Substitutions in a minibinder against a CheY-like receiver domain

The target is a CheY chemotaxis protein or CheY-like receiver domain from Flavobacterium.

Target sequence: MKTHFYIIDDDELFLKLGKMYLEMGTCTSSVTLFNYATEALKAIENMEEFLDQRYVVFLDLNMPILNGFGFLEALEKKPILLQKNIQIYVLTSSINHDDIERIKQYKSVTEYLNKPMTREMVQHVCAS

Starting minibinder sequence: MTEQERIFLDFAYEVARYNRGMPRDEYRDLLLYFMRQEGESDPAVLAAILARIDEIRDRLKRQ

Predicted starting complex, target first:
């Protein structure tokens, strides 16, 4: 299945490495990078979806201006955004139980994953 | 050393610090991908940089 990836993270190194990992992956059709969650929300709202394609978002929690929780809140508040057929993988370095439990409350989240991005993680997401 | 070699070594340090437990074949594949994206394809240069990265990674794992 051809997959269109989005990475939302304020860490430039993580965006660079994540793009490389995904480009080396077996299912990647495109990779779009966002330093800010607000820009990602605009892009997702305006995206055109095709039935034979998959859309995956890697979402960091700790970001300036609008953090990962703020992104999820905004996405779930707007019916047009909530109706988008995207799979959201929260990708964080946090082992904080409060954050993990809070993430479980968002119906838009497919899975919680720990940083760093690895070849095995890309294989997992591509096989899902 | 050249500007390009500095770029590759800087990237290697970042990769080593990003994931110290990364399997050897994985970081070498990632680094080869990066070096080719930056326009380097000379096998001797690739081998020399990879050897230096292996040494750096081994040192960091001992700390």
């Amino acid at each position: 299945m051809k997959t269109h990836f989005y990475i939302i993270d304020d860490d430039e190194l993580f965006l660079k490495l994540g793009k490389m990992y995904l480009e080396m992956g077996t299912c990647t059709s495109s990779v779009t990078l966002f330093n800010y969650a607000t820009e990602a929300l605009k892009a997702i709202e305006n995206m055109e979806e095709f039935l034979d394609q998959r859309y995956v978002v890697f979402l960091d929690l700790n970001m300036p201006i609008l953090n990962g929780f703020g992104f999820l809140e905004a996405l779930e508040k707007k019916p047009i955004l909530l109706q988008k057929n995207i799979q959201i993988y929260v990708l964080t370095s946090s082992i904080n139980h409060d954050d993990i439990e809070r993430i479980k409350q968002y119906k838009s989240v497919t899975e919680y994953l720990n940083k760093p991005m690895t070849r095995e993680m890309v294989q997992h997401v591509c096989a899902s | 050393m050249t500007e390009q070699e500095r770029i590759f070594l800087d990237f290697a340090y970042e990769v080593a610090r990003y994931n110290r437990g990364m399997p050897r074949d994985e970081y070498r594949d990632l680094l080869l991908y990066f070096m080719r994206q930056e326009g380097e394809s000379d096998p001797a240069v690739l081998a020399a940089i990879l050897a230096r990265i292996d040494e750096i990674r081994d040192r960091l794992k001992r700390q």

All structures and binding outcomes here are computer predictions rather than measurements.

Is the interaction with the target likely to be reinforced by methionine in place of both Tyr18 and Tyr33 of the binder? No, it is likely to be severely undermined. In helix 1, Tyr18 rests against the target's Phe14, Leu17 and Pro116 and hydrogen-bonds to the backbone of Met117, whereas methionine reaches only Leu13 and Leu17. In helix 2, Met33 stays beside the target's Met20 and Met24 but loses the hydrogen bond to Glu23. Either lost ring could matter, and the starting design remains the baseline.

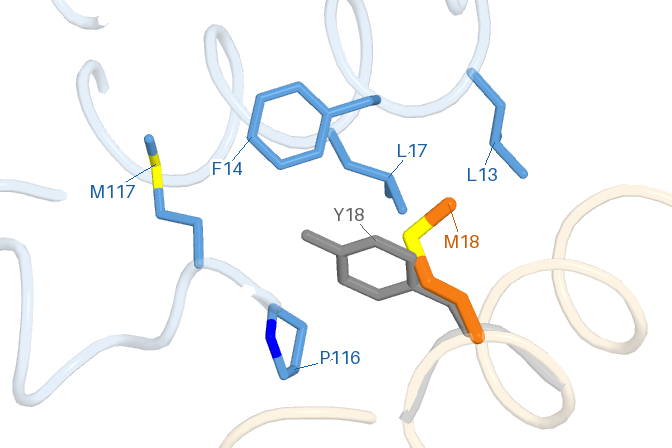
Methionine in place of binder Tyr18 near target Leu13, Phe14, Leu17, Pro116 and Met117, with the old side chain gray, the new one orange and the target's residues blue. The close-ups each come from a single predicted structure, whose polar contacts are dashed; the text counts only contacts that most of the models share.

How would you characterise predicted binding with phenylalanine in place of the binder's Tyr18 and alanine in place of its Gly21? It is improved. Phe18 gives up the hydrogen bond but keeps the target's Phe14, Leu17 and Pro116 and adds close contact with Leu13, Tyr21 and Met117. A nonpolar ring plausibly suits this largely hydrophobic patch, though the alanine, in a loop without lasting target contact, may also contribute. Both substitutions enter the baseline.

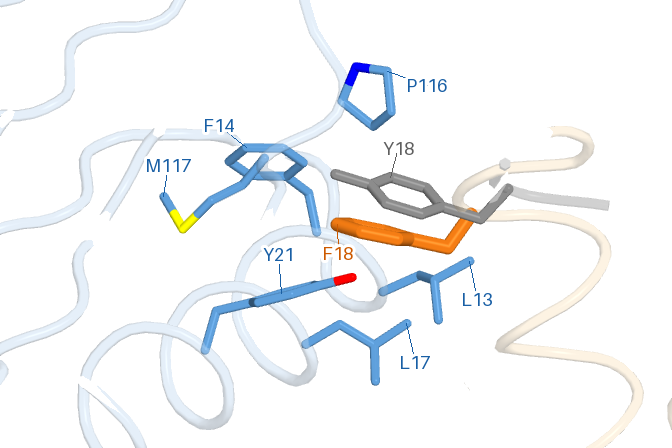
Phenylalanine in place of binder Tyr18, with target Leu13, Phe14, Leu17, Tyr21, Pro116 and Met117.

Does predicted binding rise with methionine in place of the binder's Phe18 and glutamine in place of its Glu26? No, it falls sharply, and no reliable complex emerges. Methionine lacks the ring's broad face. Glutamine removes the charge from a helix 2 residue that hydrogen-bonds to the target's Tyr21 and the backbone of Arg119. Either could be responsible, and neither is kept.

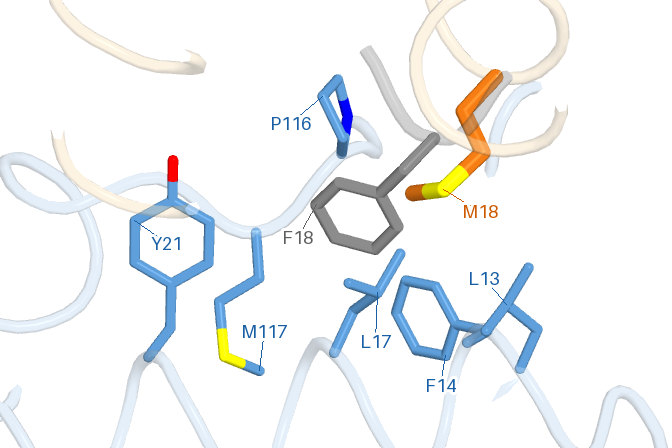
Methionine in place of binder Phe18, with target Leu13, Phe14, Leu17, Tyr21, Pro116 and Met117.

Can a variant with tyrosine in place of the binder's Phe11 and glutamine in place of its Glu26 be expected to out-bind the baseline? No, it falls far short, and its placement is uncertain. Phe11, in helix 1, lies against the target's Leu17 and Met20, where a hydroxyl may be hard to accommodate. Gln26 again comes under suspicion, but it has not been tried alone.

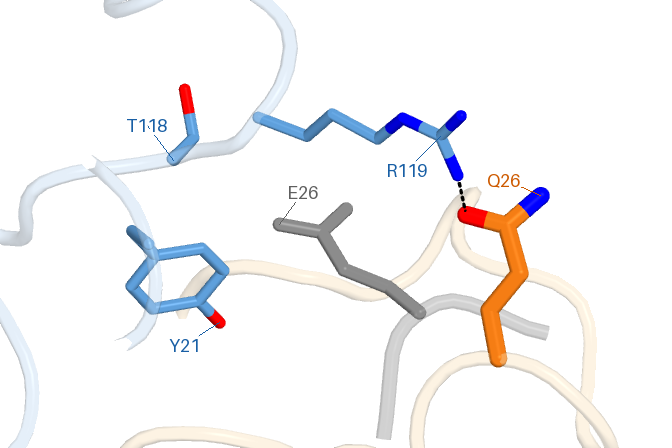
Glutamine in place of binder Glu26, with target Tyr21, Thr118 and Arg119.

Is the interaction likely to be reinforced by tryptophan in place of the binder's Val15 and leucine in place of its Asp29? No, it is likely to be much weakened, with no dependable binding arrangement. Val15, in helix 1, only grazes the target's Leu17, and a bulky tryptophan may not fit there. Leucine cannot reproduce the salt bridge from Asp29, in helix 2, to the target's Arg119.

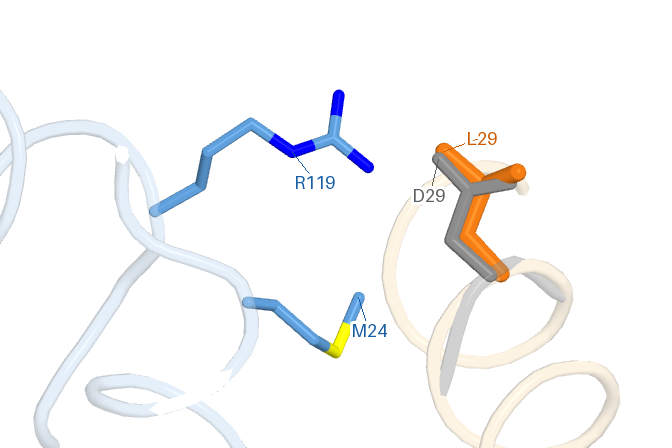
Leucine in place of binder Asp29, overlaid on the earlier design's pose, with target Met24 and Arg119.

What is the predicted binding outcome of tyrosine in place of the binder's Phe18 and asparagine in place of its Met22? Binding is greatly impaired, and the variant cannot be positioned with confidence. Tyrosine returns a hydroxyl to the hydrophobic patch, although the starting design accommodates one. Met22, in the loop, just brushes the target's Tyr21, so contacts say little about what asparagine does.

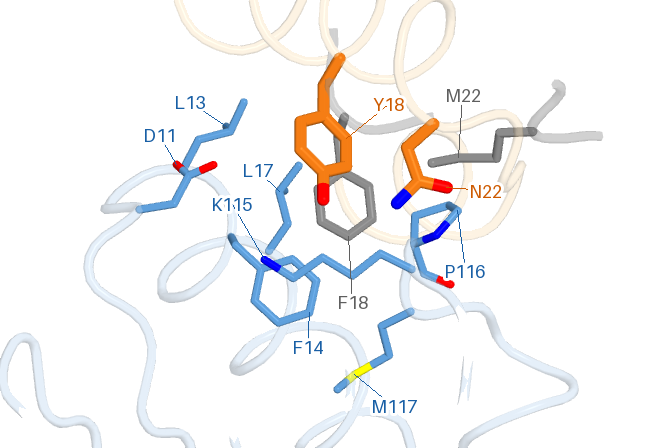
Tyrosine in place of binder Phe18 and asparagine in place of Met22, overlaid on the earlier design's pose, with target residues including Phe14, Leu17 and Pro116.

Does predicted binding rise with alanine in place of the binder's Asn19 and glutamine in place of its Val45? No, it drops steeply, leaving no trustworthy complex. Asn19, in the loop, touches the target's Pro116, which the shorter alanine may miss. Val45, in helix 3, has no consistent target contact, so any effect of glutamine there is probably indirect.

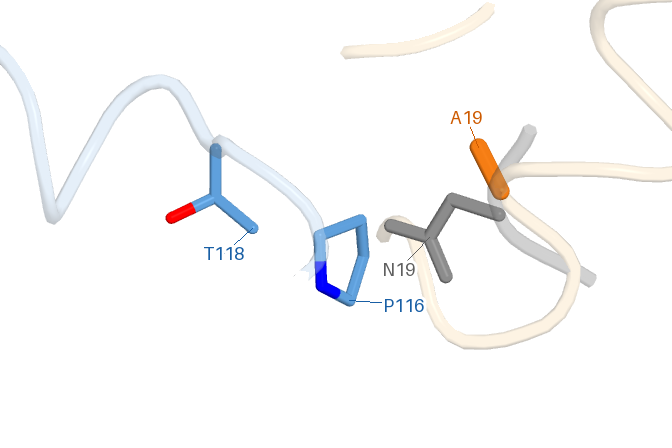
Alanine in place of binder Asn19, overlaid on the earlier design's pose, with target Pro116 and Thr118.

Can tyrosine in place of the binder's Phe11, with serine in place of its Asp25, be expected to beat the baseline? No, it falls well behind, without a settled position on the target. Serine cannot form the salt bridge that Asp25 makes from helix 2 to the target's Arg119. Tyr11 may also be unwelcome beside the target's Leu17 and Met20, but both variants carrying it also lose an acid near Arg119.

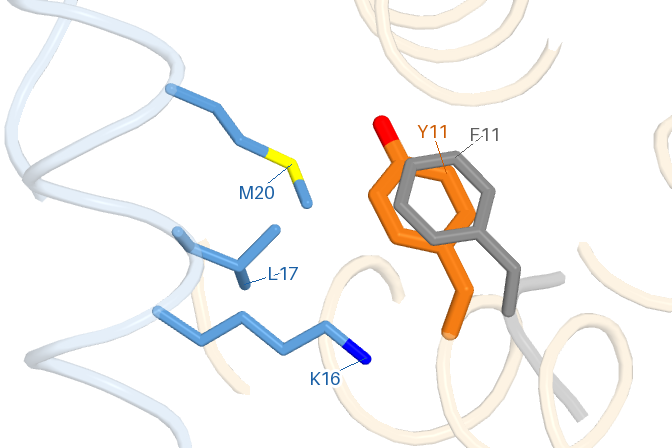
Tyrosine in place of binder Phe11, with target Lys16, Leu17 and Met20.

Is the interaction likely to be reinforced by threonine in place of the binder's Phe18 and lysine in place of its Tyr33? No, it is likely to suffer badly, and the modelled complex is unreliable. Threonine is probably too small to cover the patch around the target's Phe14, Leu17 and Pro116. Lysine could in principle pair with the target's Glu23, but it offers no ring to Met20 and Met24.

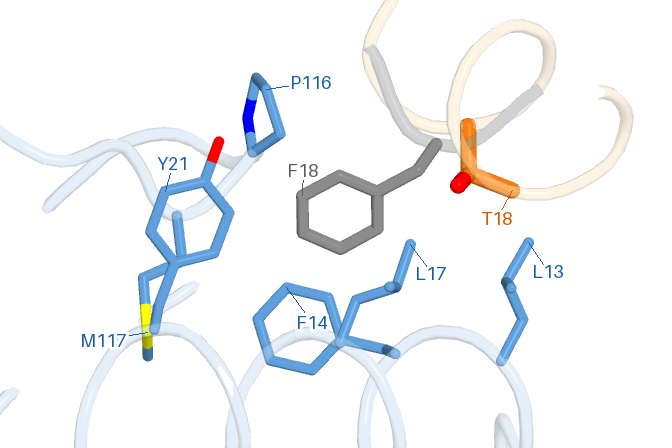
Threonine in place of binder Phe18, overlaid on the earlier design's pose, with target residues including Phe14, Leu17 and Pro116.

How does predicted binding fare with glutamine in place of both Phe11 and Leu30 of the binder? It is heavily impaired, with no convincing placement. Phe11 meets the target's Leu17 and Met20, while Leu30, from helix 2, meets Met20 and Tyr21. Polar amides are probably poor replacements on this oily surface, since burying them costs hydrogen bonds to water.

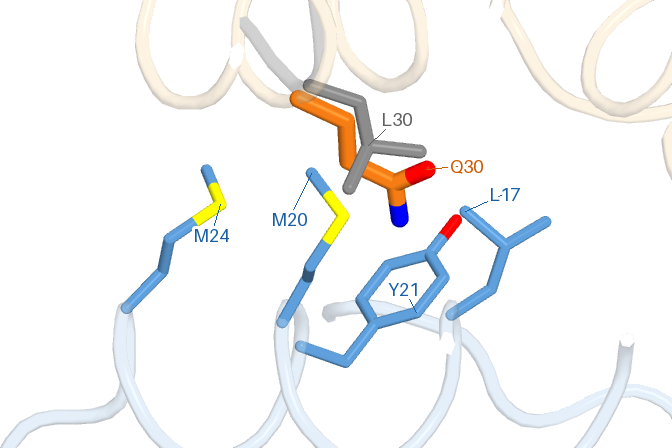
Glutamine in place of binder Leu30, overlaid on the earlier design's pose, with target Leu17, Met20, Tyr21 and Met24.

Does predicted binding rise with aspartate in place of the binder's Glu14 and alanine in place of its Glu26? No, it falls a long way, and the binding geometry is left in doubt. Glu14, in helix 1, touches the target's Leu13 and forms a salt bridge with Lys16, and aspartate keeps the charge with less reach. Alanine cannot make Glu26's side-chain hydrogen bonds to the target's Tyr21 and Arg119 backbone, which may be the larger loss.

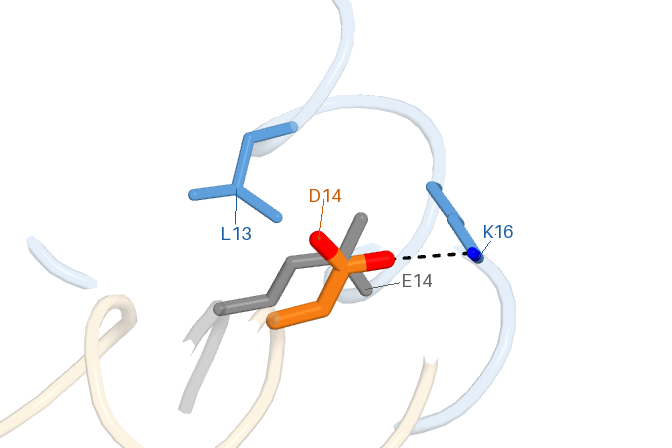
Aspartate in place of binder Glu14, with target Leu13 and Lys16.

Can a variant with tyrosine in place of the binder's Phe18 and aspartate in place of its Glu26 be expected to out-bind the baseline? No, it falls far short. Tyr18 keeps most of the patch but loses the target's Tyr21 and Met117. Asp26 forms a salt bridge with the target's Arg119, yet loses the hydrogen bonds to Tyr21 and the Arg119 backbone. The salt bridges from the binder's Asp25 and Glu14 also disappear. This suggests that position 26 needs reach as well as charge, though Tyr18 may share the blame.

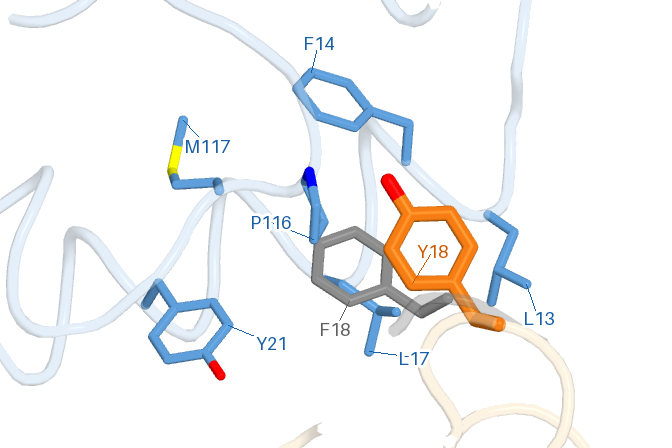
Tyrosine in place of binder Phe18, with target Leu13, Phe14, Leu17, Tyr21, Pro116 and Met117.

Is the interaction likely to be reinforced by leucine in place of both Glu14 and Lys61 of the binder? Yes, it is likely to be reinforced. Leu14 gives up contact with the target's Leu13 and the salt bridge to Lys16, and position 61, in helix 3, has no lasting target contact before or after. The binder's Phe11 and Phe34 now lie against the target's Lys16, while its Phe18 loses Tyr21 and Met117. These shifts do not clearly explain the gain, and leucine may instead help the binder's own helices. Both substitutions join Phe18 and Ala21 in the baseline.

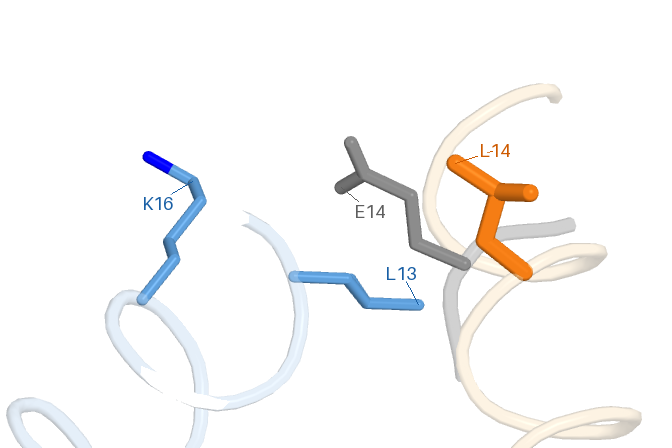
Leucine in place of binder Glu14, with target Leu13 and Lys16.

How would you characterise predicted binding with threonine in place of the binder's Pro43 and glutamate in place of its Ala47? It is strongly impaired. Both positions lie in helix 3, and neither holds a contact with the target in either design. The interface offers no explanation, though an effect on the binder's fold is possible.

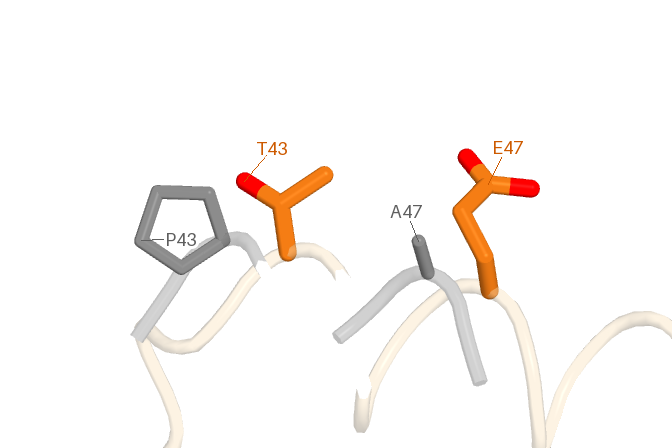
Threonine in place of binder Pro43 and glutamate in place of Ala47, with no target residue near enough to draw.

Does predicted binding rise with arginine in place of the binder's Leu9 and histidine in place of its Tyr33? No, it falls substantially. His33 keeps tyrosine's contacts with the target's Met20, Glu23 and Met24, including the hydrogen bond, and position 9, in helix 1, stays off the interface. Elsewhere, the binder's Arg17 gains a salt bridge to the target's Asp11 and Phe18 regains Tyr21 and Met117, while Phe11 loses Lys16 and Glu26 sits less closely against Tyr21. These mixed changes leave the cause unclear.

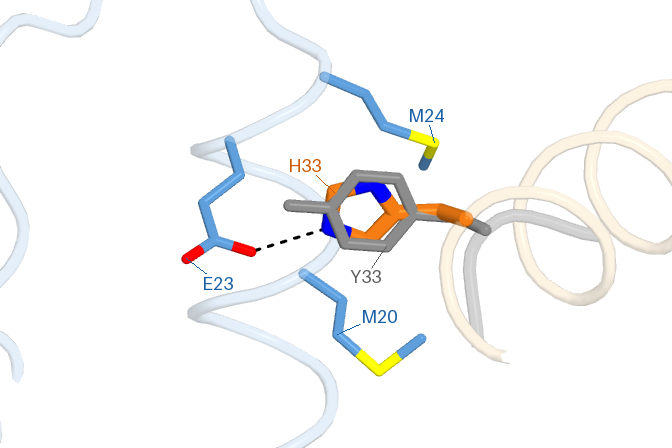
Histidine in place of binder Tyr33, with target Met20, Glu23 and Met24.

Can glycine in place of the binder's Ala16, with histidine in place of its Tyr33, be expected to surpass the baseline? No, it trails by a wide margin. His33 again preserves tyrosine's contacts. The binder's Gln37 gains a hydrogen bond to the target's Glu23 and Leu30 reaches Met24, while Phe11 loses Lys16. Position 16 does not engage the target, but glycine tends to destabilise helices and may loosen helix 1.

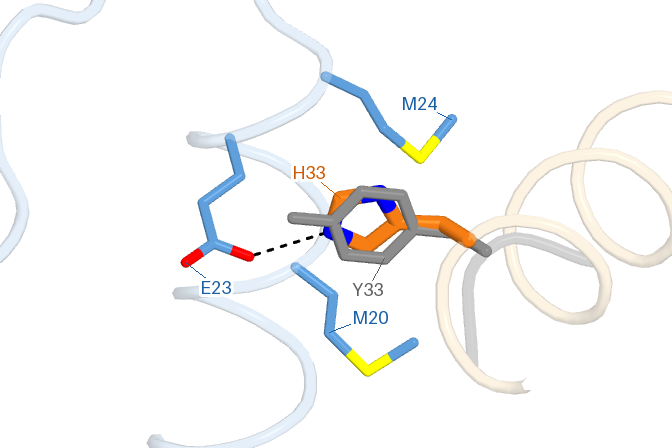
Histidine in place of binder Tyr33, beside target Met20, Glu23 and Met24.

Is the interaction likely to be reinforced by glycine in place of the binder's Phe11 and isoleucine in place of its Leu30? No, it is likely to be deeply undermined, and no credible complex forms. Glycine removes the entire side chain that covers the target's Lys16, Leu17 and Met20, which seems the likelier cause. Isoleucine stays hydrophobic, but its different branching may fit Met20 and Tyr21 less well.

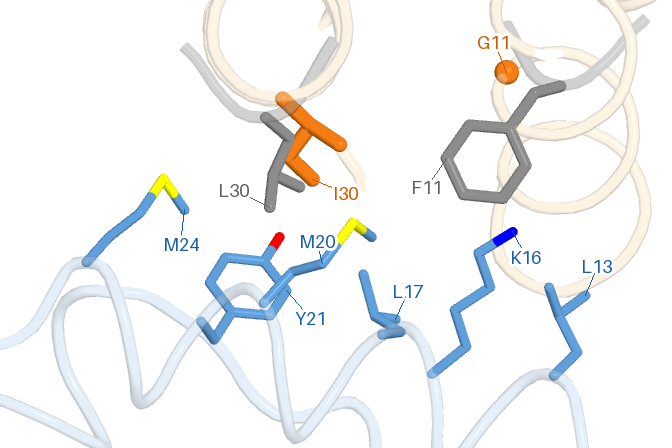
Isoleucine in place of binder Leu30 and glycine in place of Phe11, with target residues including Lys16, Leu17, Met20 and Tyr21.

What is the predicted binding outcome of phenylalanine in place of the binder's Tyr27 and histidine in place of its Tyr33? Binding is much impaired. Position 27, in helix 2, has no persistent target contact with either ring. His33 retains the target's Met20, Glu23 and Met24, and the binder's Gln37 adds a hydrogen bond to Glu23. The contacts do not account for the decline.

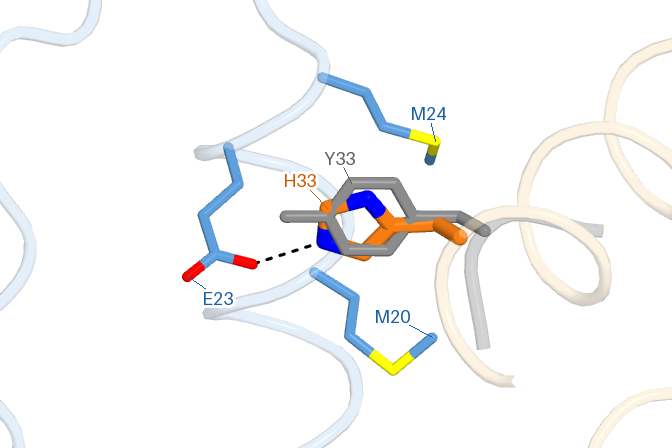
Histidine in place of binder Tyr33, shown with target Met20, Glu23 and Met24.

Does predicted binding rise with tyrosine in place of the binder's Phe18 and histidine in place of its Tyr33? No, it stays about flat, and the baseline stands. Tyr18 keeps the target's Phe14, Leu17 and Pro116 and adds Leu13. His33 keeps Met20, Met24 and the hydrogen bond to Glu23, which the binder's Gln37 also bonds to. Both rings are therefore tolerated in this pairing, so the earlier losses involving them may owe much to the accompanying substitutions.

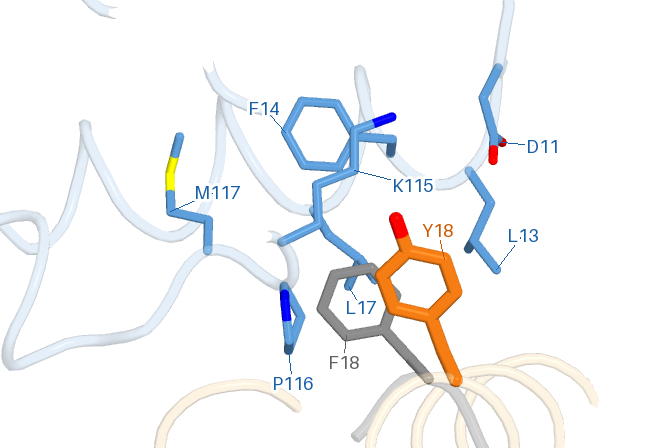
Tyrosine in place of binder Phe18, with target residues including Leu13, Phe14, Leu17 and Pro116.

The best design overall carries leucine in place of Glu14, phenylalanine in place of Tyr18, alanine in place of Gly21 and leucine in place of Lys61. It is predicted to bind far better than the starting design, with a confidently modelled interface.

Final sequence: MTEQERIFLDFAYLVARFNRAMPRDEYRDLLLYFMRQEGESDPAVLAAILARIDEIRDRLLRQ

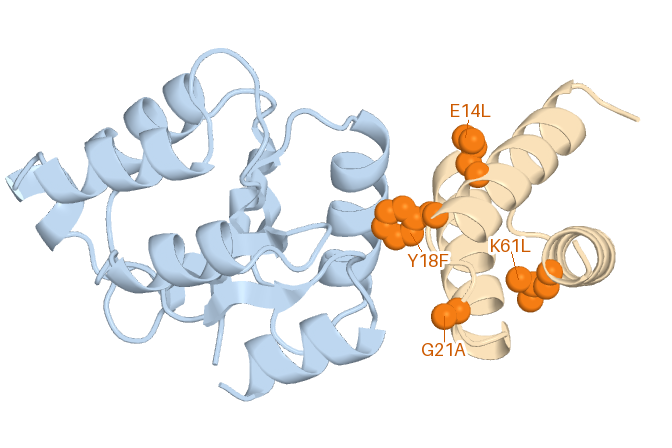
The whole final complex, with the target pale blue, the binder pale orange and the side chains that differ from the start as orange spheres.

What does this target want from a binder? Because substitutions come in pairs, each preference is an inference. The predictions favor hydrophobic cover along the target's helix: binder Phe11 against Lys16, Leu17 and Met20, Leu30 against Met20 and Tyr21, and Phe34 against Lys16 and Met20. They favor an aromatic ring at binder position 18 for the target's Phe14, Leu17 and Pro116, with Asn19 alongside Pro116. At position 33, they favor a ring that meets the target's Met20 and Met24 and hydrogen-bonds to Glu23, with tyrosine the safer choice. Around the target's Arg119, they favor binder Asp25 and Asp29 for salt bridges, and a full-length Glu26 to reach Tyr21 and the Arg119 backbone.

The predictions disfavor variants that shrink or neutralise those acids, put polar residues or glycine at binder position 11, replace Leu30, or remove the rings at 18 and 33. The salt bridge to the target's Lys16 appears dispensable, and positions away from the interface deserve care, since changing them can sharply lower predicted binding.